# Editing an antibody Fv against a putative pre-16S rRNA nuclease

The starting design was an antibody Fv that sat across a loop and the adjoining strand of a putative pre-16S rRNA nuclease from Chloroflexota. Every structure and outcome here came from computation, and none was measured in an experiment.

Target sequence: MARTLALDIGNRRIGAAVSDVTKLIARPLCVIDRQREDAVARVIALVAEHEADEVVVGLPLHADGNLSEQARQVQAFVEALGARLGVPIRWVDERYTTQDARRVLAEVRRRKQPDHDDAIAAAVILQRYLDERVGGARSSPAIIHRP

Starting design: VH: QVQLQQSDAELVKPGASVKISCKASGYTFTDYLMHWVKQKPEQGLEWIGYINPGRGSTKYNEKFKGKATLTADKSSSTAYMQLNSLTSEDSAVYFCKMENGPYWGQGTTLTVSS VL: DIVMTQSQKFMSTSLGNRVSVTCKASQNILLNLAWFQQKPGQSPKTLIYSAMLRYSGVPDRFTGSGSGTDFTLTINNVQSEDLAEYFCQQFYTYPWTFGGGTKLEIK

The two are predicted to dock like this:
């Protein structure tokens, strides 16, 4: 079995999260500072280290579901990553419910993991992605939280 | 340059098995998933599955579980797809496709004929 | 499975014109769409991924647009070498699924 890596891509920082090997539980992993390191190379290293077979990337959408200006900047990073990465990169909806966030925060506290906001956001996005794949398609008019 | 060279066309009888090869060159074979796709003569395309050549792990379209077996040989940079219990419904062109890039193999035509 | 629909099976145009090939997904797939070209007797070639990103070596007269369920491949300044069949493909979830194709003819 293999893990899923998730990215919450910002202008300065990238939050990363990873699943367990059964793809049921997401946890925050780290924060990448794009100004202090080669973020593409770091993501490739994380994929190898955690044996991920896919990378999911949050798609910044407006409340009406249209692409935001931030989405174009995220696409530029995804283009650079995809030139060097041999596992799929998938877009996922980065909108989530308050309950999704609470579930991730409870797991963070149980594991005594660092409380990094960007990495927690990536874990919430990942947890929602994992839940959708297990439970099948869901129509959920959720409260939208943007970082 | 990246190249995916597939084995030659096959003419086989119903009930037989066939093994189609896809030899990769111009990139690090073990770093990229290799996908397999079926194209029917009448324009149907179906995803069969993938293999991770570095780890040997696979994923299959449910429709092809038991029909297709995906393997890879790291030493020859070659991916393989074996098709079992062939019927006329298996007659198609089969492609390998590299993950994350424009590159497809040239296709291998399989004809299953009585 | 996600159904991908290309409603136009054939399209005809003249050199230098703009043509648009459309693709509709049966559910929201965000930007998880690719376009590929298949010329007669040749290997397919993926042109566009992530709905609008061109692979290196793809002419900039090919542009992808759309998100969610409705997607368009636009070919500006159509050239004779653009005579091909064009397919959309979703990679939102497995199994990958494909549109039925649109054959472009140049009159």
């Amino acid at each position: 079995m293999a893990r899923t890596l998730a990215l919450d891509i910002g202008n300065r920082r990238i939050g990363a999260a990873v699943s367990d090997v059964t793809k049921l539980i997401a946890r925050p992993l780290c924060v990448i500072d794009r100004q202090r390191e080669d973020a593409v190379a770091r993501v490739i290293a994380l994929v190898a280290e955690h044996e991920a077979d896919e990378v999911v990337v949050g798609l910044p959408l407006h409340a009406d579901g249209n692409l935001s200006e931030q989405a174009r900047q995220v696409q530029a990073f995804v283009e650079a990553l995809g030139a060097r990465l041999g596992v799929p990169i998938r877009w996922v909806d980065e909108r989530y419910t308050t309950q999704d966030a609470r579930r991730v925060l409870a797991e963070v506290r149980r594991r005594k993991q660092p409380d990094h906001d960007d990495a927690i956001a990536a874990a919430v996005i990942l947890q929602r992605y994992l839940d959708e794949r297990v439970g099948g398609a869901r129509s959920s008019p959720a409260i939208i939280h943007r970082p | 340059q990246v190249q995916l060279q597939q084995s030659d066309a096959e003419l086989v009888k119903p009930g037989a098995s066939v093994k189609i090869s896809c030899k990769a060159s111009g990139y690090t074979f073990t770093d990229y998933l290799m996908h397999w796709v079926k194209q029917k003569p009448e324009q149907g395309l179906e995803w069969i599955g993938y293999i991770n050549p570095g780890r040997g792990s696979t994923k299959y379209n449910e429709k092809f579980k038991g029909k297709a077996t995906l393997t890879a040989d790291k030493s020859s940079s070659t991916a393989y797809m074996q098709l079992n219990s062939l019927t006329s419904e298996d007659s198609a062109v089969y492609f390998c496709k590299m993950e994350n890039g424009p590159y497809w193999g040239q296709g291998t035509t399989l004809t299953v004929s009585s | 499975d996600i159904v991908m629909t290309q409603s136009q099976k054939f399209m005809s145009t003249s050199l230098g014109n703009r043509v648009s090939v459309t693709c509709k997904a049966s559910q929201n797939i965000l930007l998880n769409l690719a376009w590929f070209q298949q010329k007669p007797g040749q290997s397919p070639k993926t042109l566009i991924y992530s709905a609008m990103l061109r692979y290196s070596g793809v002419p900039d007269r090919f542009t992808g647009s759309g998100s969610g369920t409705d997607f368009t491949l636009t070919i500006n300044n159509v050239q004779s070498e653009d005579l091909a069949e064009y397919f959309c493909q979703q990679f939102y979830t497995y199994p990958w699924t494909f549109g039925g194709g649109t054959k472009l003819e140049i009159k």

Numbering is sequential along each chain and follows no antibody scheme. The heavy chain covered the target loop from Leu85 to Pro88, using Tyr32, Leu33, Glu99 and Asn100. The light chain took the strand, with CDR-L1 gathered around target Trp91 and CDR-L3 meeting target Arg90 and the nearby Arg133. CDR-L2 reached both Trp91 and the target helix carrying Gln75 and Glu79.

A script chose the edits. Each mutant was built on, and compared with, the best design so far, which I call the working design.

## The strand around target Trp91 and the loop before it

The first mutant had valine in place of light Leu30 and tryptophan in place of light Ser50. The leucine had rested against target Leu59, Trp91, Val92 and Asp93. The serine had lain against target Trp91 and hydrogen-bonded to it, with a further backbone hydrogen bond to Gln75.

Carrying both edits, the binder was predicted to bind far worse than the starting design, and it could not be placed reliably on the target. Tryptophan may have been too large for the serine's space, or valine too short to reach the leucine's partners. The pair left those possibilities unresolved.

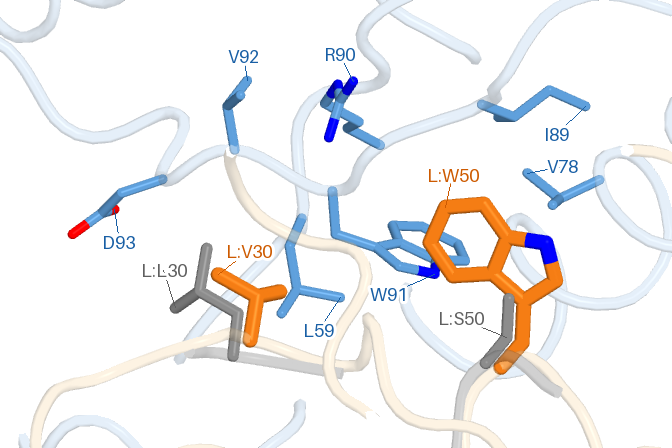
Light Trp50 and Val30 are overlaid on the earlier pose near target Leu59, Trp91, Val92 and Asp93, with old side chains gray, new ones orange and target residues blue. Dashes in these pictures mark polar contacts in a single prediction; the text counts only contacts that most of the models share.

The second mutant put arginine in place of both heavy Tyr32 and heavy Glu99. The tyrosine had leaned on target Leu85 and Gly86, and the glutamate on Gly86, Val87 and Pro88. When the arginines were introduced, the modelled complex was far weaker, with no trustworthy arrangement to inspect. Long, positive side chains may have been hard to fit against this uncharged loop, though either edit could have been responsible.

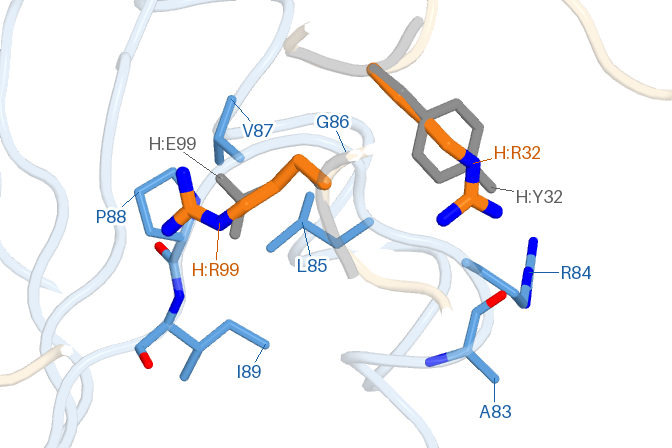
Heavy Arg32 and Arg99 are overlaid on the earlier pose beside target Leu85, Gly86, Val87 and Pro88.

The third mutant had only arginine in place of heavy Glu99, the CDR-H3 residue lying along target Gly86 to Pro88. Once that edit was made, the predicted interaction was severely undermined, and again no dependable pose emerged. This arginine was therefore enough to cause a large loss alone. Glu99 had shown no salt bridge to the target, so the trouble may have been extra bulk, or the effect of reversed charge on the antibody's own loops.

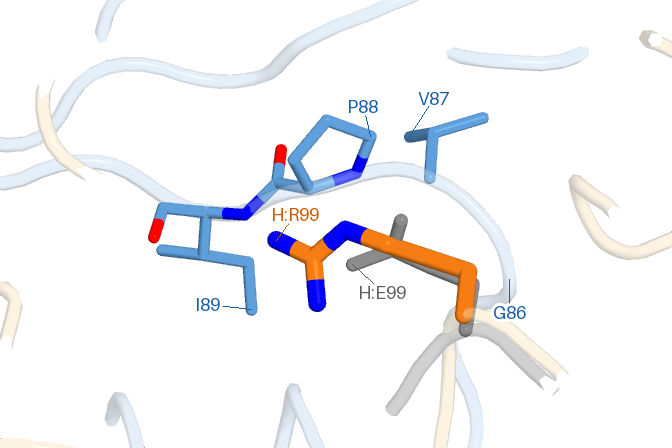
Arginine in place of heavy Glu99 is overlaid on the earlier pose next to target Gly86 through Ile89.

## The target's arginines and the helix facing CDR-L2

Next came aspartate in place of light Tyr92, which had lain against target Arg133 and made a backbone hydrogen bond to it. The change seemed to help predicted binding, and this mutant became the working design.

Asp92 kept that backbone bond, added one to target Arg90 and formed a salt bridge with Arg133. A small polar side chain probably suited this arginine-rich patch better than an aromatic ring did. Size and charge had changed together, however, so the gain could not simply be assigned to the salt bridge.

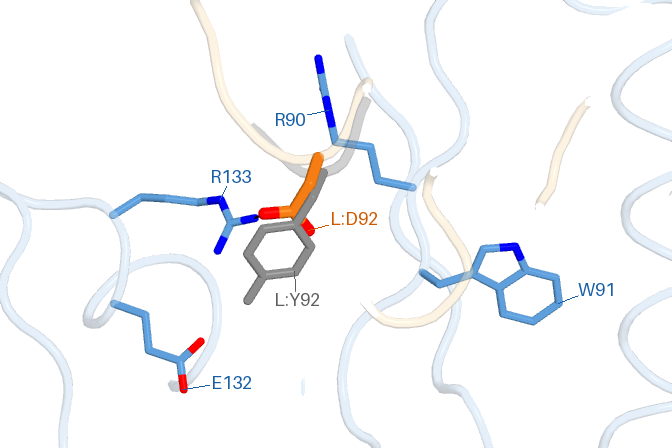
Aspartate in place of light Tyr92 is shown with target Arg90, Trp91, Glu132 and Arg133.

The fifth mutant combined lysine in place of light Ser50 with glutamate in place of light Tyr94. The serine had hydrogen-bonded to target Trp91, while the tyrosine had both pressed against target Arg90 and hydrogen-bonded to it. In the prediction, the pair rendered the binder far less sticky toward the target and left its position uncertain.

Glutamate near an arginine looks attractive on paper, but it removed the ring that Arg90 had rested on. Lysine may also have crowded Trp91. Neither explanation was tested separately.

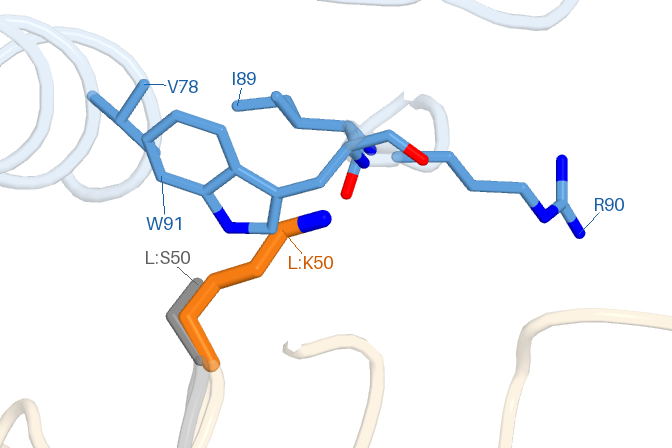
Lysine in place of light Ser50 is overlaid on the earlier pose among target Val78, Ile89, Arg90 and Trp91.

The sixth mutant had lysine in place of light Leu53, which had sat against target Glu79 on the helix. With this lysine, the binder was expected to bind far worse than the working design. The pose moved, and Lys53 ended up against target Gln75 with no salt bridge to Glu79. The leucine had probably provided a nonpolar fit against the stem of the glutamate that a flexible, charged side chain could not reproduce. A nearby opposite charge did not guarantee a pairing.

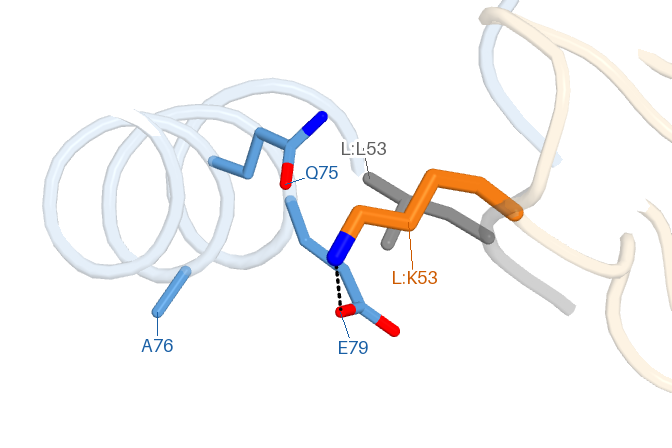
Lysine in place of light Leu53 is shown with target Gln75, Ala76 and Glu79.

The seventh mutant put asparagine in place of light Met52, which had been touching target Gln75. When asparagine was introduced, the computed complex was tighter, and the edit joined Asp92 in the working design. Asn52 hydrogen-bonded to Gln75, where methionine had only rested against it. Amide groups can both donate and accept hydrogen bonds, so asparagine was plausibly the better partner for the glutamine.

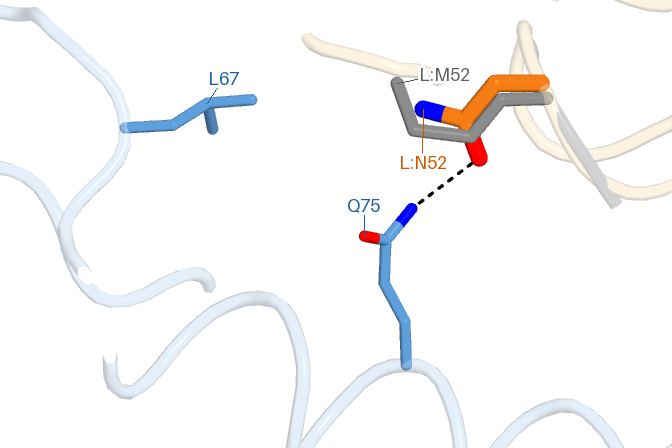
Asparagine in place of light Met52 is shown with target Leu67 and Gln75.

## In and around light CDR-L3

The eighth mutant had phenylalanine in place of light Asp92. By then the aspartate made salt bridges with target Arg133 and Arg138, alongside its backbone hydrogen bonds to Arg90 and Arg133. Once phenylalanine was in, the modelled interaction was undermined, so Asp92 stayed.

Phe92 kept the backbone bonds and lay against Arg133, much as the original tyrosine had, while the salt bridges disappeared. Both aromatic residues had now fared worse than aspartate, suggesting that a bulky ring was a poor match for this polar patch.

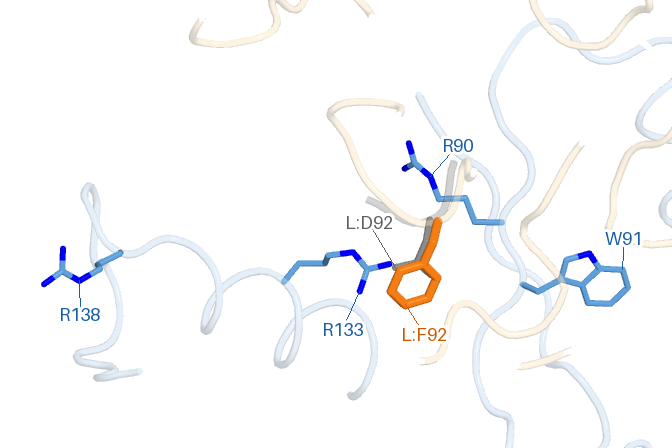
Phenylalanine in place of light Asp92 is shown with target Arg90, Trp91, Arg133 and Arg138.

The ninth mutant paired valine in place of light Leu33 with tyrosine in place of light Phe91. The leucine, in CDR-L1, had no consistent contact with the target, and the phenylalanine had made a backbone hydrogen bond to target Arg90. Together the changes appeared to help predicted binding, and both were carried into the working design.

The contacts did not explain the gain, since Val33 still had no regular partner on the target and Tyr91 made the same backbone bond. Altered packing within the Fv might have supported the binding loops better, but neither edit could be credited alone.

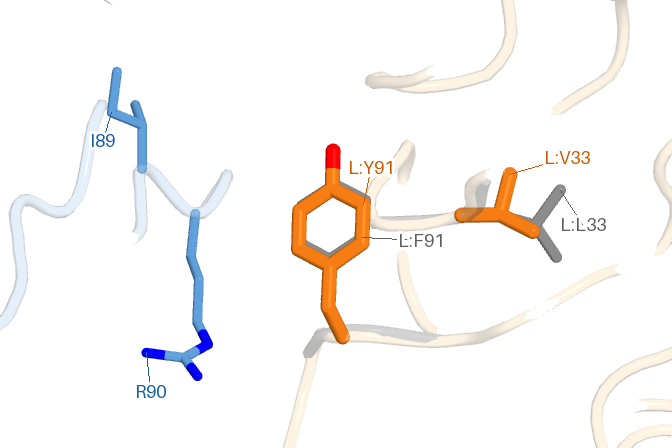
The light Tyr91 and Val33 edits are shown with target Ile89 and Arg90.

The tenth mutant had glutamate in place of light Thr93, which had only grazed target Arg90 and Arg133. The edit left the binder's predicted stickiness about where it was, and Thr93 was kept. Glu93 likewise only brushed those arginines. The position was probably too peripheral for an added negative charge to matter.

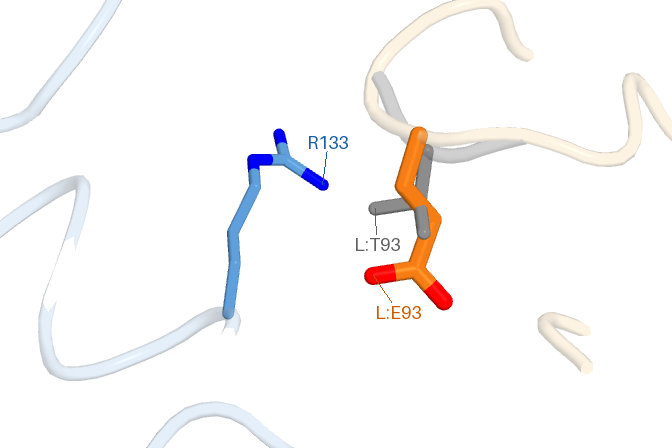
Glutamate in place of light Thr93 is shown with target Arg133.

## Heavy CDR-H1 and the arginine patch

The eleventh mutant put histidine in place of heavy Leu33, which had touched target Val87 and shared a backbone-to-backbone hydrogen bond with Gly86. Carrying histidine, the binder was predicted to bind much like the working design, and the edit was not adopted.

His33 retained those contacts and also reached target Asp53, while light Ser50 gained a hydrogen bond to target Gln75. The additions brought no clear benefit. This position may have contributed mainly through its backbone, which either residue could supply.

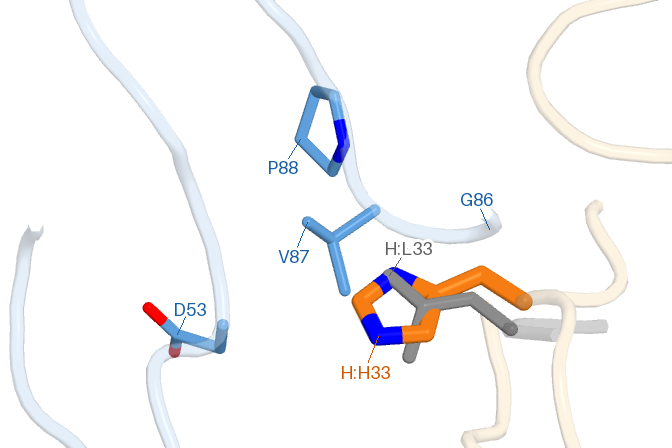
Histidine in place of heavy Leu33 is shown with target Asp53, Gly86, Val87 and Pro88.

The twelfth mutant had asparagine in place of light Asp92, the salt-bridge partner of target Arg133 and Arg138. When the neutral amide was introduced, the complex was about as tight in the model, and the working design kept aspartate.

Asn92 lost the salt bridges but preserved the backbone hydrogen bonds to Arg90 and Arg133. Because asparagine is nearly the same shape as aspartate, this comparison largely separated charge from size. It suggested that aspartate's advantage over the aromatic residues came mostly from being compact and polar.

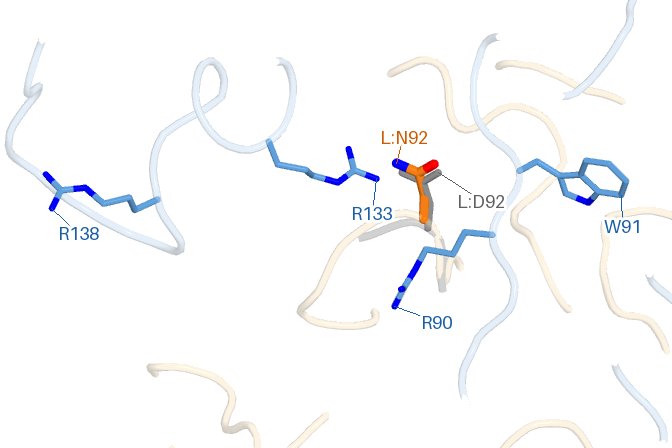
Asparagine in place of light Asp92 is shown with target Arg90, Trp91, Arg133 and Arg138.

The thirteenth mutant had lysine in place of heavy Tyr32, which had lain over target Leu85 and Gly86. Once that edit was made, the predicted strength of the interaction was roughly preserved, and Tyr32 stayed.

Lys32 touched Gly86 but lost Leu85, and light Ser50 again picked up a hydrogen bond to target Gln75. The ring therefore seemed dispensable and a positive charge tolerable here, although arginine was never tested alone at this position.

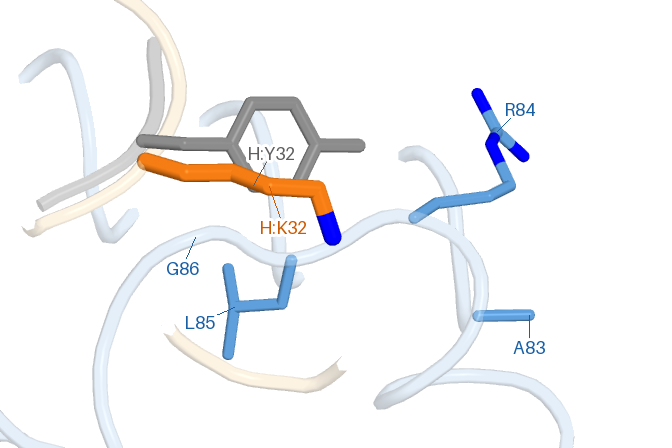
Lysine in place of heavy Tyr32 is shown with target Ala83, Arg84, Leu85 and Gly86.

## The light chain along target Arg90 and Trp91

The fourteenth mutant combined serine in place of light Asn32 with methionine in place of light Ser50. The asparagine had nestled against target Arg90 and Trp91 and hydrogen-bonded to the backbone of Trp91. Ser50 had also hydrogen-bonded to that tryptophan. The combination seemed to hurt predicted binding badly, and no credible binding geometry was found.

Serine at position 32 may have fallen short of the strand, and methionine may have overfilled position 50. Every mutant that enlarged Ser50 had suffered a large loss, but each carried a second edit, so the case for a small residue there remained circumstantial.

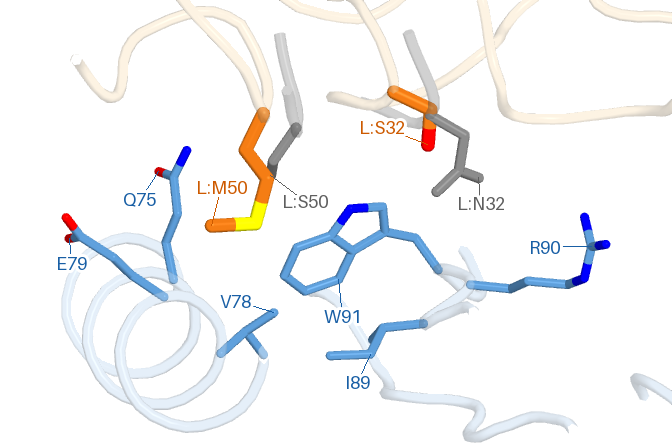
Light Met50 and Ser32 are overlaid on the earlier pose near target Gln75, Val78, Glu79, Arg90 and Trp91.

The fifteenth mutant had serine in place of light Thr93, on the fringe of target Arg90 and Arg133. By prediction, it made the binder neither noticeably more nor less sticky, and it was not kept. Ser93 retained only a glancing contact with Arg90. As with glutamate, the side chain here appeared to contribute little.

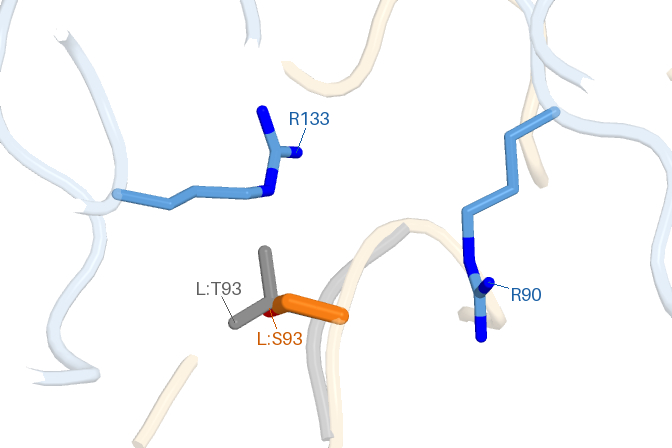
Serine in place of light Thr93 is shown with target Arg90 and Arg133.

## The interface as a whole

The best design overall was the ninth mutant, which carried light Val33, Asn52, Tyr91 and Asp92 with an unchanged heavy chain. It was predicted to bind far better than the starting design, and its interface was modelled with confidence.

Final design: VH: QVQLQQSDAELVKPGASVKISCKASGYTFTDYLMHWVKQKPEQGLEWIGYINPGRGSTKYNEKFKGKATLTADKSSSTAYMQLNSLTSEDSAVYFCKMENGPYWGQGTTLTVSS VL: DIVMTQSQKFMSTSLGNRVSVTCKASQNILLNVAWFQQKPGQSPKTLIYSANLRYSGVPDRFTGSGSGTDFTLTINNVQSEDLAEYFCQQYDTYPWTFGGGTKLEIK

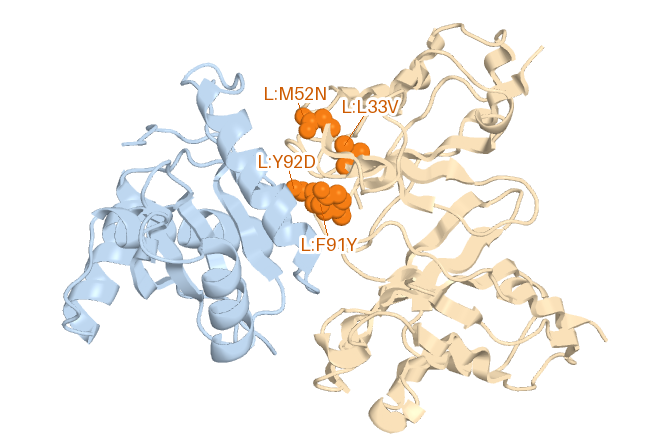
The whole final complex is shown with the target pale blue, the binder pale orange and the side chains that differ from the start as orange spheres.

The predictions favored a binder that surrounded target Trp91 with nonpolar contacts from light Leu30 and Leu31 and hydrogen bonds from the small, polar light Asn32 and Ser50. On the helix, they favored an amide at light 52 for target Gln75 and leucine at light 53 against target Glu79. At the target's arginines, they preferred a compact polar residue at light 92, charged or not, with light Tyr94 retained against Arg90. Light Val33 and Tyr91 were supported only as a pair.

The target's Leu85 to Pro88 loop was held by hydrogen bonds to its backbone from heavy Leu33 and Asn100, with heavy Glu99 lying alongside. Heavy 32 accepted lysine, heavy 33 histidine, and light 93 glutamate or serine, all without clear gain.

The predictions argued against arginine at heavy 99, lysine at light 53 and aromatic rings at light 92. With less certainty, they also disfavored a large side chain at light 50.